A nanobody against a clostridial NadR/Ttd14 AAA domain protein

A leucine juts from a helix of the target, a greasy side chain in a neighborhood rich in lysine and arginine. That target is a NadR/Ttd14 AAA domain-containing protein from Clostridia, possibly just one domain of it, and the binder is a 112-residue nanobody. The structures here are computed rather than measured, so every effect on binding is a prediction.

Target sequence: MGGRRCQTVAHPITQHKFHALPGCRRGFLFFELQRFRKVQPKKRLKGGDLNLRIAITGTHGVGKTTLAQALSEKLGLPLISEQARLVAEEMGIKTCEELLRNPKLAREFQERVLEEQIKAQLAHPQGFVSDRCTLDCIAYWNLYLGDGFDAGRYFYKARLHAFRGLDAVVYVPPDVLSNSDGFRLSGNHAEVDACIRREVGLLRECSGERVLYLLEGVGPGERLAAVLEFVRSKNFLTGS

Starting nanobody: EVQLVESGGGLVQAGGSLRLSCVASGITIEFDLLAWYRQPPGNERDWVATIKLEYTVYADSVKGRFTVSRDNAKNTLYLQMNSLEPEDTATYYCWDDDYDIWGQGTLVTVSS

Co-folded model of the target and the binder:
Amino acid sequence: MGGRRCQTVAHPITQHKFHALPGCRRGFLFFELQRFRKVQPKKRLKGGDLNLRIAITGTHGVGKTTLAQALSEKLGLPLISEQARLVAEEMGIKTCEELLRNPKLAREFQERVLEEQIKAQLAHPQGFVSDRCTLDCIAYWNLYLGDGFDAGRYFYKARLHAFRGLDAVVYVPPDVLSNSDGFRLSGNHAEVDACIRREVGLLRECSGERVLYLLEGVGPGERLAAVLEFVRSKNFLTGS
Amino acid sequence: EVQLVESGGGLVQAGGSLRLSCVASGITIEFDLLAWYRQPPGNERDWVATIKLEYTVYADSVKGRFTVSRDNAKNTLYLQMNSLEPEDTATYYCWDDDYDIWGQGTLVTVSS
């Protein structure tokens, strides 16, 4: 029952249909990416306040929550907790297997998770550290639902709120897997990771390399320092 | 020239209502993250509400009393403020995240 491949083609922003358009893969995606591009980099607020919206993305079990918590503390920014766990608790869903067995439940769950993630990000327009972002929602929709239901509409919405709603995204690779997160499947790391890598690749194409940091080759104990250095170097470069 | 211009502020009694407008020129705001902030006298600027596409979120202090909306045809952001309290007295600013621009503000004074 494994996951389907992640879709690489974005639907047009003005269309209600979310199916991929034939024969327009590279050109169509380019037009969609241009619509997602931020107009200009943000500046720090006067008085030294950090105005940064940064999200940590990656497959389950890679240590994102610990990194997000530490980063939130060091930057003095509010933390957006992983919404999937909160929504699962509210809906009484105990395991990912429940979602795999019931596509209608999985759709309702994933719609709720995306909505709550969007609302949480919008509630902190001045800055935040997020444990996952709307791009992670795409990977798990693909795992549970593939291209079923309104996948294209879901992916478009998720991409819009990441590509034009985040200043930076940190990708955590599955170099060292931690304990199961209790809700997500202990397997499927590679399938989810492949989808997340595709989505952050699209982000890089849309927003440039300066908004994406890949923590590849960085050991777990060095990740916080590496991300802090990335944040400092980005602020320095945008100030030049 | 890109700019945001607020209007609709004024003096109102507690329990009253006002609608603020923020007209954008030189840009199209339909897909932008837009927010209202307010700065009470002698205090820091506080977040009030955010709108992006169909999503709206509010600070707890105004939830249920204030409504943010956008009219794309008029390229205008609104803040409907109901059940106003003296603590709502502030200069209200609109902000467009995508362009990182602010309006000049409109003063709202709520008397007891």

Numbering runs sequentially along each chain, with no antibody scheme. The leucine is target L122, and the nanobody's CDR2 loop lies across it, while acidic residues in CDR1 and CDR3 face the target's K42, R53 and R164. A script picks the mutations, and each variant is compared with its parent, the best design so far.

The first variant is V57→Q/D98→Q. Binder V57 rests against target K119, L122 and A123, and D98 forms a salt bridge with target R164. The variant ranks far lower, with no reliable pose. Losing either the nonpolar contact or the charge pair could be responsible.

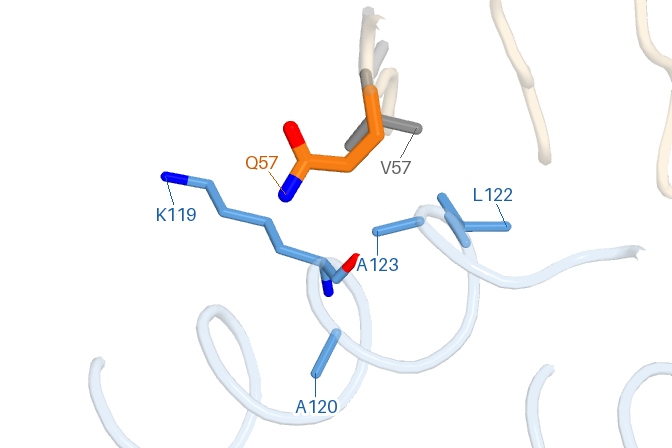
V57→Q near target K119, L122 and A123, with the old side chain in gray, the new one in orange and target residues in blue. Each close-up shows one of several predicted models, with close polar atoms joined by dashes; the description keeps to bonds found in a majority of the models.

L33→F changes a CDR1 leucine that leans on target L122. It ranks far below the parent, and the nanobody cannot be placed with confidence. A rigid ring may be too bulky for this spot.

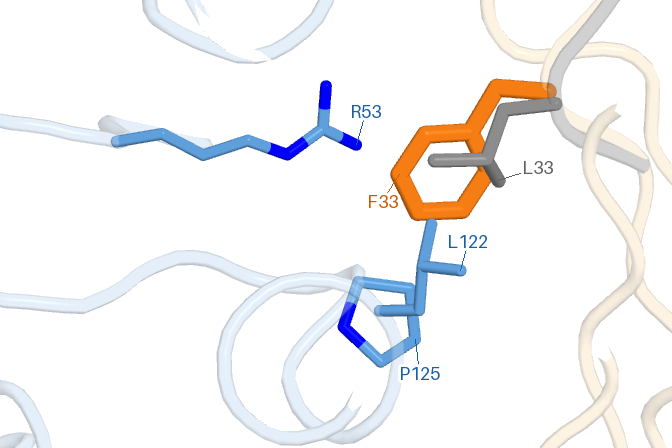
L33→F beside target R53, L122 and P125.

Y55→Q/W95→L replaces two aromatics. Binder Y55 lies against target I118, L122, K157 and H161 and hydrogen bonds to K157, while W95 covers target P125. The pair ranks far lower and yields no dependable complex. Both mutations remove broad packing surfaces, though their effects cannot be separated.

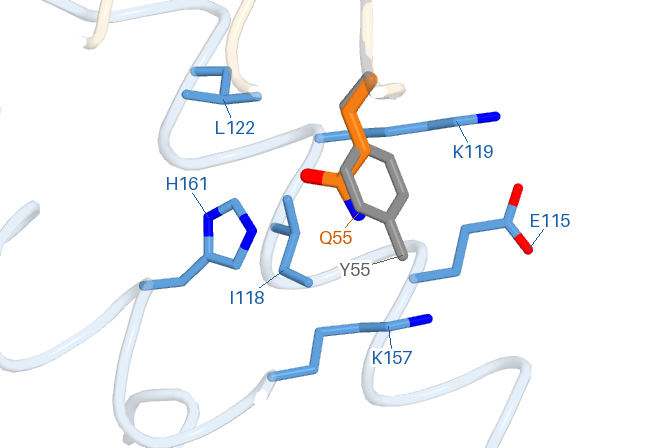
Y55→Q overlaid on the parent's pose, among target I118, L122, K157 and H161.

Y55→G removes the same tyrosine side chain on its own. This also ranks far lower, leaving the pose uncertain. The ring's packing probably matters, although glycine may loosen the CDR2 backbone as well.

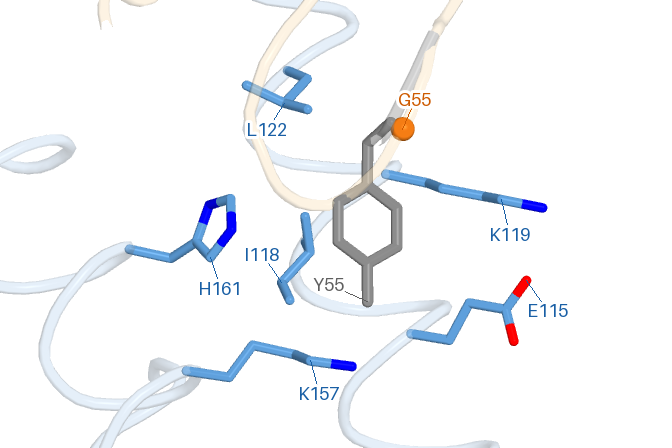
Y55→G overlaid on the parent's pose, with target I118, L122, K157 and H161.

T50→I/Y55→D combines another change to that tyrosine with one at binder T50, which touches target L122 and hydrogen bonds to its backbone. The result ranks far lower, without a trustworthy pose. Isoleucine lacks the hydroxyl and aspartate lacks the ring, and either loss might suffice.

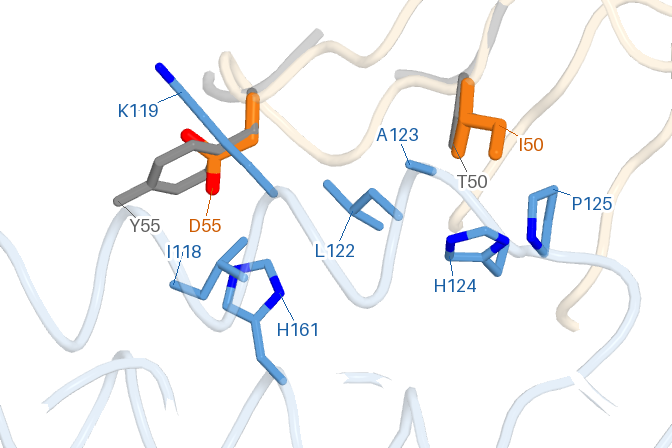
T50→I/Y55→D laid onto the parent's pose, near target I118, L122, P125 and H161.

With T50→M, the threonine against target L122 changes alone. The variant ranks far lower, and no clear binding mode emerges. Methionine is longer and has no hydroxyl to offer the backbone, so size, polarity or both likely count here.

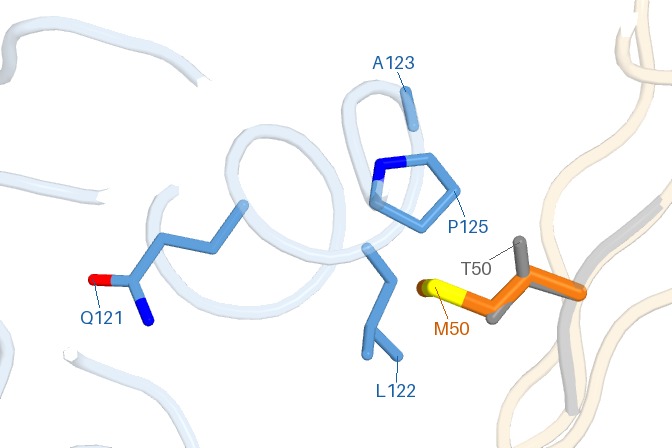
T50→M laid onto the parent's pose, beside target Q121, L122, A123 and P125.

D97→E/D98→N alters CDR3, where D97 forms salt bridges with target K42 and R53, and D98 with R164. It ranks about level with the parent, which stays. E97 keeps the R53 bridge, N98 only grazes target Q40 and R164, and binder L33 gains contact with target P125. The two lost bridges seem dispensable in this setting.

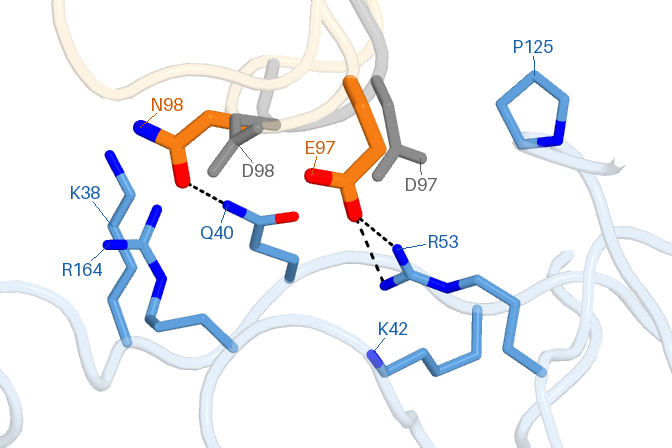
D97→E/D98→N with target Q40, K42, R53 and R164.

D32→N/D97→R removes the CDR1 aspartate paired with target R164 and reverses the charge facing target K42 and R53. This variant ranks higher and becomes the parent. N32 just brushes target R35 and R164. R97 forms a salt bridge with target D167, hydrogen bonds to the N51 side chain and the backbones of N51 and P125, and lies along R53 despite their like charges. Binder L33 also reaches target P125, and binder K52 hydrogen bonds to the R164 backbone. The arginine's network is a plausible source of the gain, but neither mutation is tested alone.

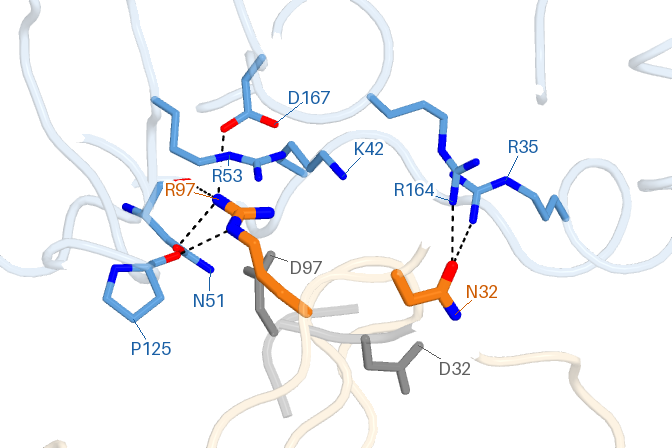
D32→N/D97→R with target R35, N51, R53, P125, R164 and D167.

On this new parent, V57→Y/D100→T changes a valine touching target K119 and L122 and an aspartate that scarcely reaches target K43. It ranks far lower, with no convincing pose. Crowding by the tyrosine is one possibility, though the CDR3 change may contribute.

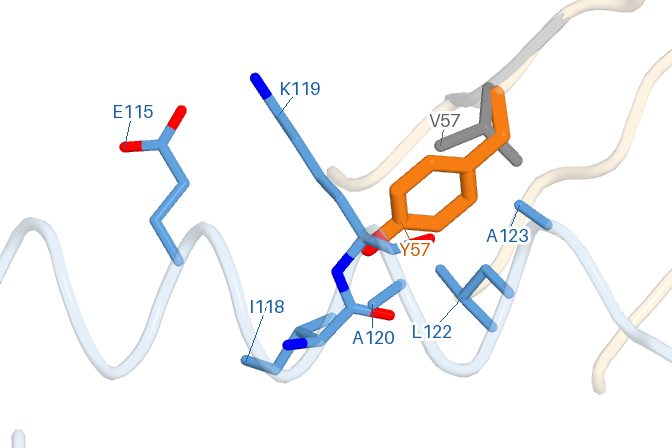
V57→Y overlaid on the parent's pose, near target K119, L122 and A123.

G26→T/T50→Y pairs a glycine that has no lasting target contact with the threonine bonded to the backbone of target L122. The ranking falls far lower, and the complex is unresolved. Trouble from a larger residue at 50 would echo the methionine result, but losing glycine could also strain CDR1.

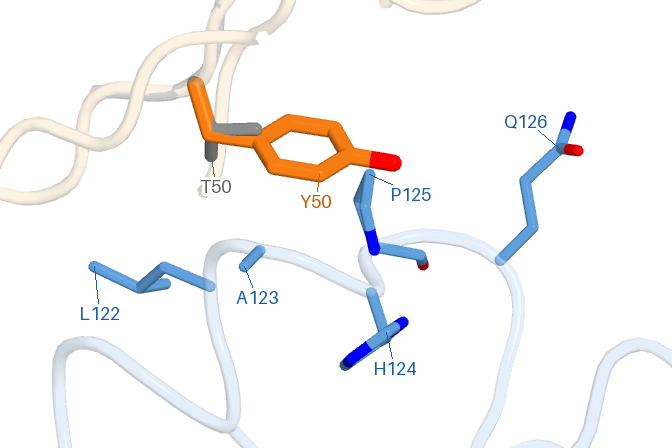
T50→Y overlaid on the parent's pose, beside target L122, A123, P125 and Q126.

L33→R/Y55→R replaces the leucine on target L122 and P125 and the tyrosine on target I118, L122, K157 and H161. It ranks far lower and gives no reliable pose. Two new positive charges may be hard to accommodate on a partly nonpolar surface with basic neighbors.

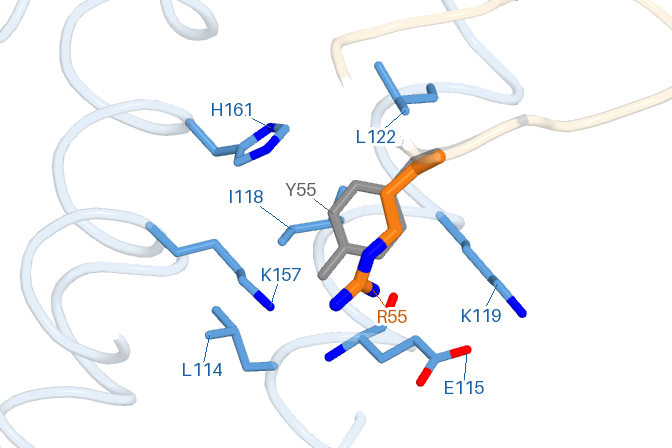
Y55→R laid onto the parent's pose, among target E115, I118, L122, K157 and H161.

T50→L/R97→Y changes the threonine at target L122 and the arginine linking target N51, P125 and D167. Against the parent it ranks far lower, and its placement is uncertain. Both mutations give up polar interactions, which probably explains the drop.

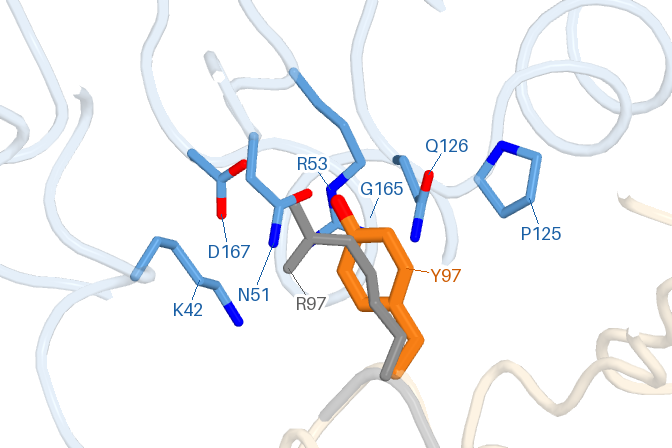
R97→Y laid onto the parent's pose, with target N51, R53, P125 and D167.

D98→H replaces an aspartate that now forms salt bridges with both target R35 and R164. The variant ranks lower. H98 makes only glancing contact with target V39 and R164, although binder Y55 gains a hydrogen bond to target E115. Asparagine was tolerated here earlier, so the charge may matter more now that binder D32 and D97 are gone.

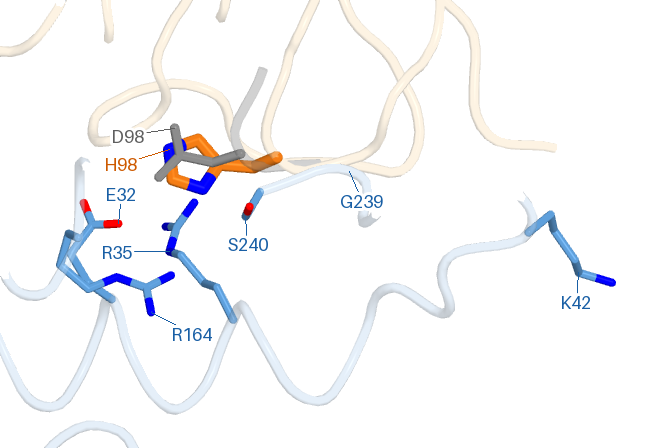
D98→H near target R35, K42 and R164.

I27→Q alters a CDR1 residue with no consistent target contact. The ranking is essentially unchanged, and the parent is kept. Glutamine finds no steady partner either, as expected of a position outside the interface.

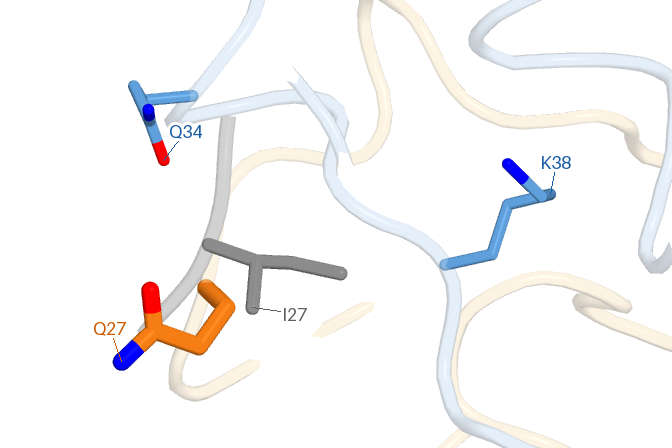
I27→Q with target Q34 and K38.

K52→L changes a CDR2 lysine that lies on target L122 and H161 and hydrogen bonds to the R164 backbone. It ranks higher and is carried forward. Binder L52 loses the hydrogen bond but nestles against all three residues, while binder L53 gains contact with H161 and Y99 with target V39. Leucine likely preserves the useful nonpolar contact while removing a positive charge beside R164.

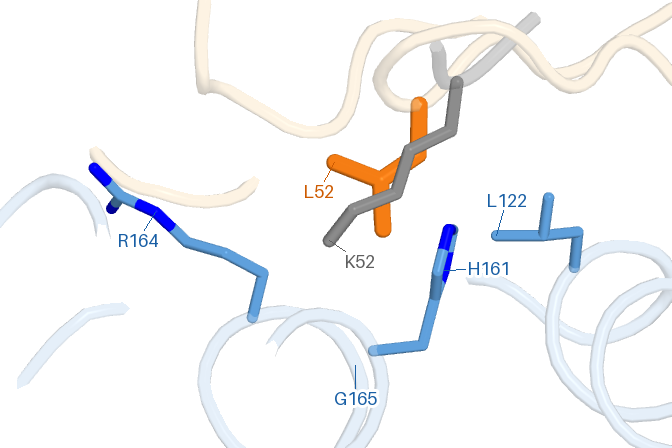
K52→L among target L122, H161, R164 and G165.

Next comes F31→I/Y55→W. Binder F31 touches target P22, and its backbone hydrogen bonds to R164. Y55 now contacts target E115, I118, K157 and H161, with hydrogen bonds to E115 and K157. The variant ranks about the same and is not kept. I31 retains the backbone bond and meets target F36, while W55 covers I118, L122, K157 and H161 without hydrogen bonds. The contacts just gained by binder L53 and Y99 disappear. A broad ring at 55 may matter more than its hydroxyl.

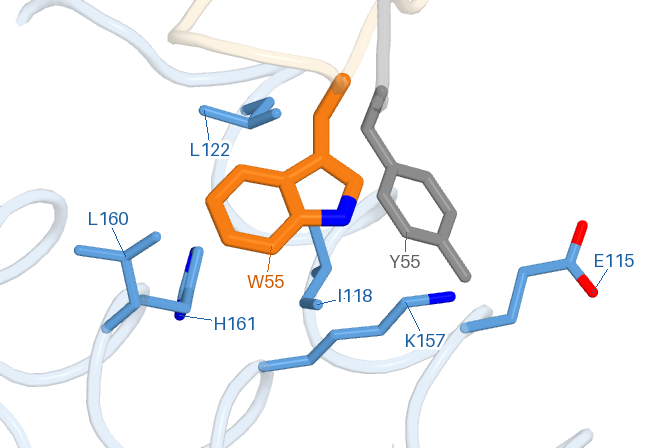
Y55→W against target I118, L122, K157 and H161.

Y55→R/D100→K replaces that same tyrosine and an aspartate now resting on target K42. It ranks lower than the parent. R55 forms a salt bridge with target E115 and touches I118 and L122, but sits near the positive K157, while K100 only skims target Q40 through K43. Binder E54 gains a hydrogen bond to target H161, and Y99 meets target F36. Charge repulsion at either mutated position may outweigh these gains.

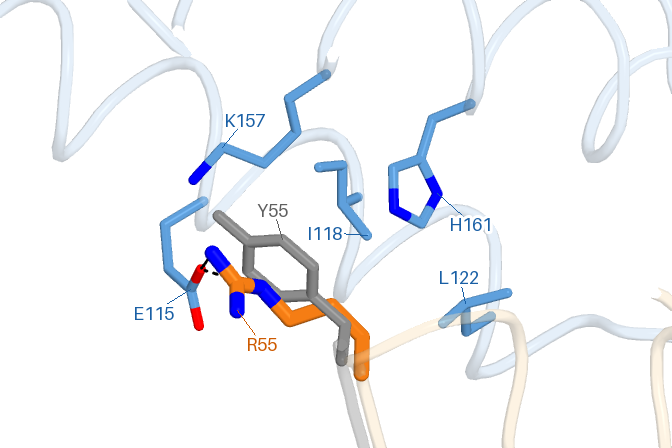
Y55→R with target E115, I118, L122, K157 and H161.

The best design overall carries D32→N/K52→L/D97→R. It ranks far higher than the start, and its interface is predicted with confidence.

Final nanobody: EVQLVESGGGLVQAGGSLRLSCVASGITIEFNLLAWYRQPPGNERDWVATILLEYTVYADSVKGRFTVSRDNAKNTLYLQMNSLEPEDTATYYCWDRDYDIWGQGTLVTVSS

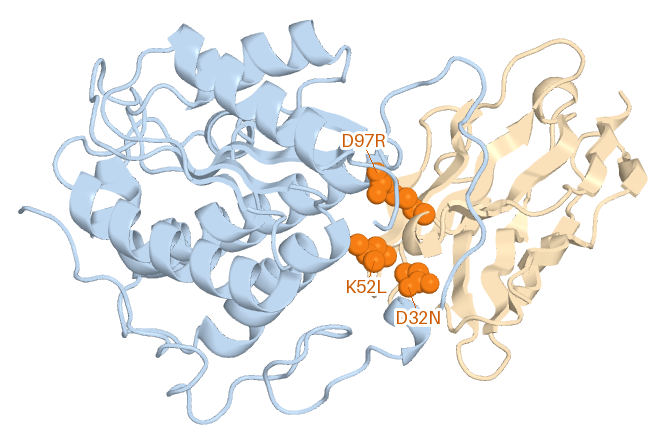
The final complex, with the target in pale blue, the binder in pale orange and the side chains of D32→N/K52→L/D97→R as orange spheres.

The predictions favor a close, mostly nonpolar fit around target L122 and P125, supplied by binder L33, W47, L52, V57 and W95. At binder position 50 they favor threonine, small and able to hydrogen bond to the target backbone, since every variant with something larger there ranks far lower. Position 55 does best with a broad aromatic, tyrosine or perhaps tryptophan, over target I118, K157 and H161. At 52, leucine is preferred to lysine.

At the polar edge, the favored combination is binder N32, an R97 that reaches target N51 and D167, and an acidic D98, whose replacement by histidine ranks lower. The models argue against extra bulk at 33, 50 and possibly 57, small side chains at 55, and positive charge beside the target's basic residues, with R97 and its network of partners as the exception.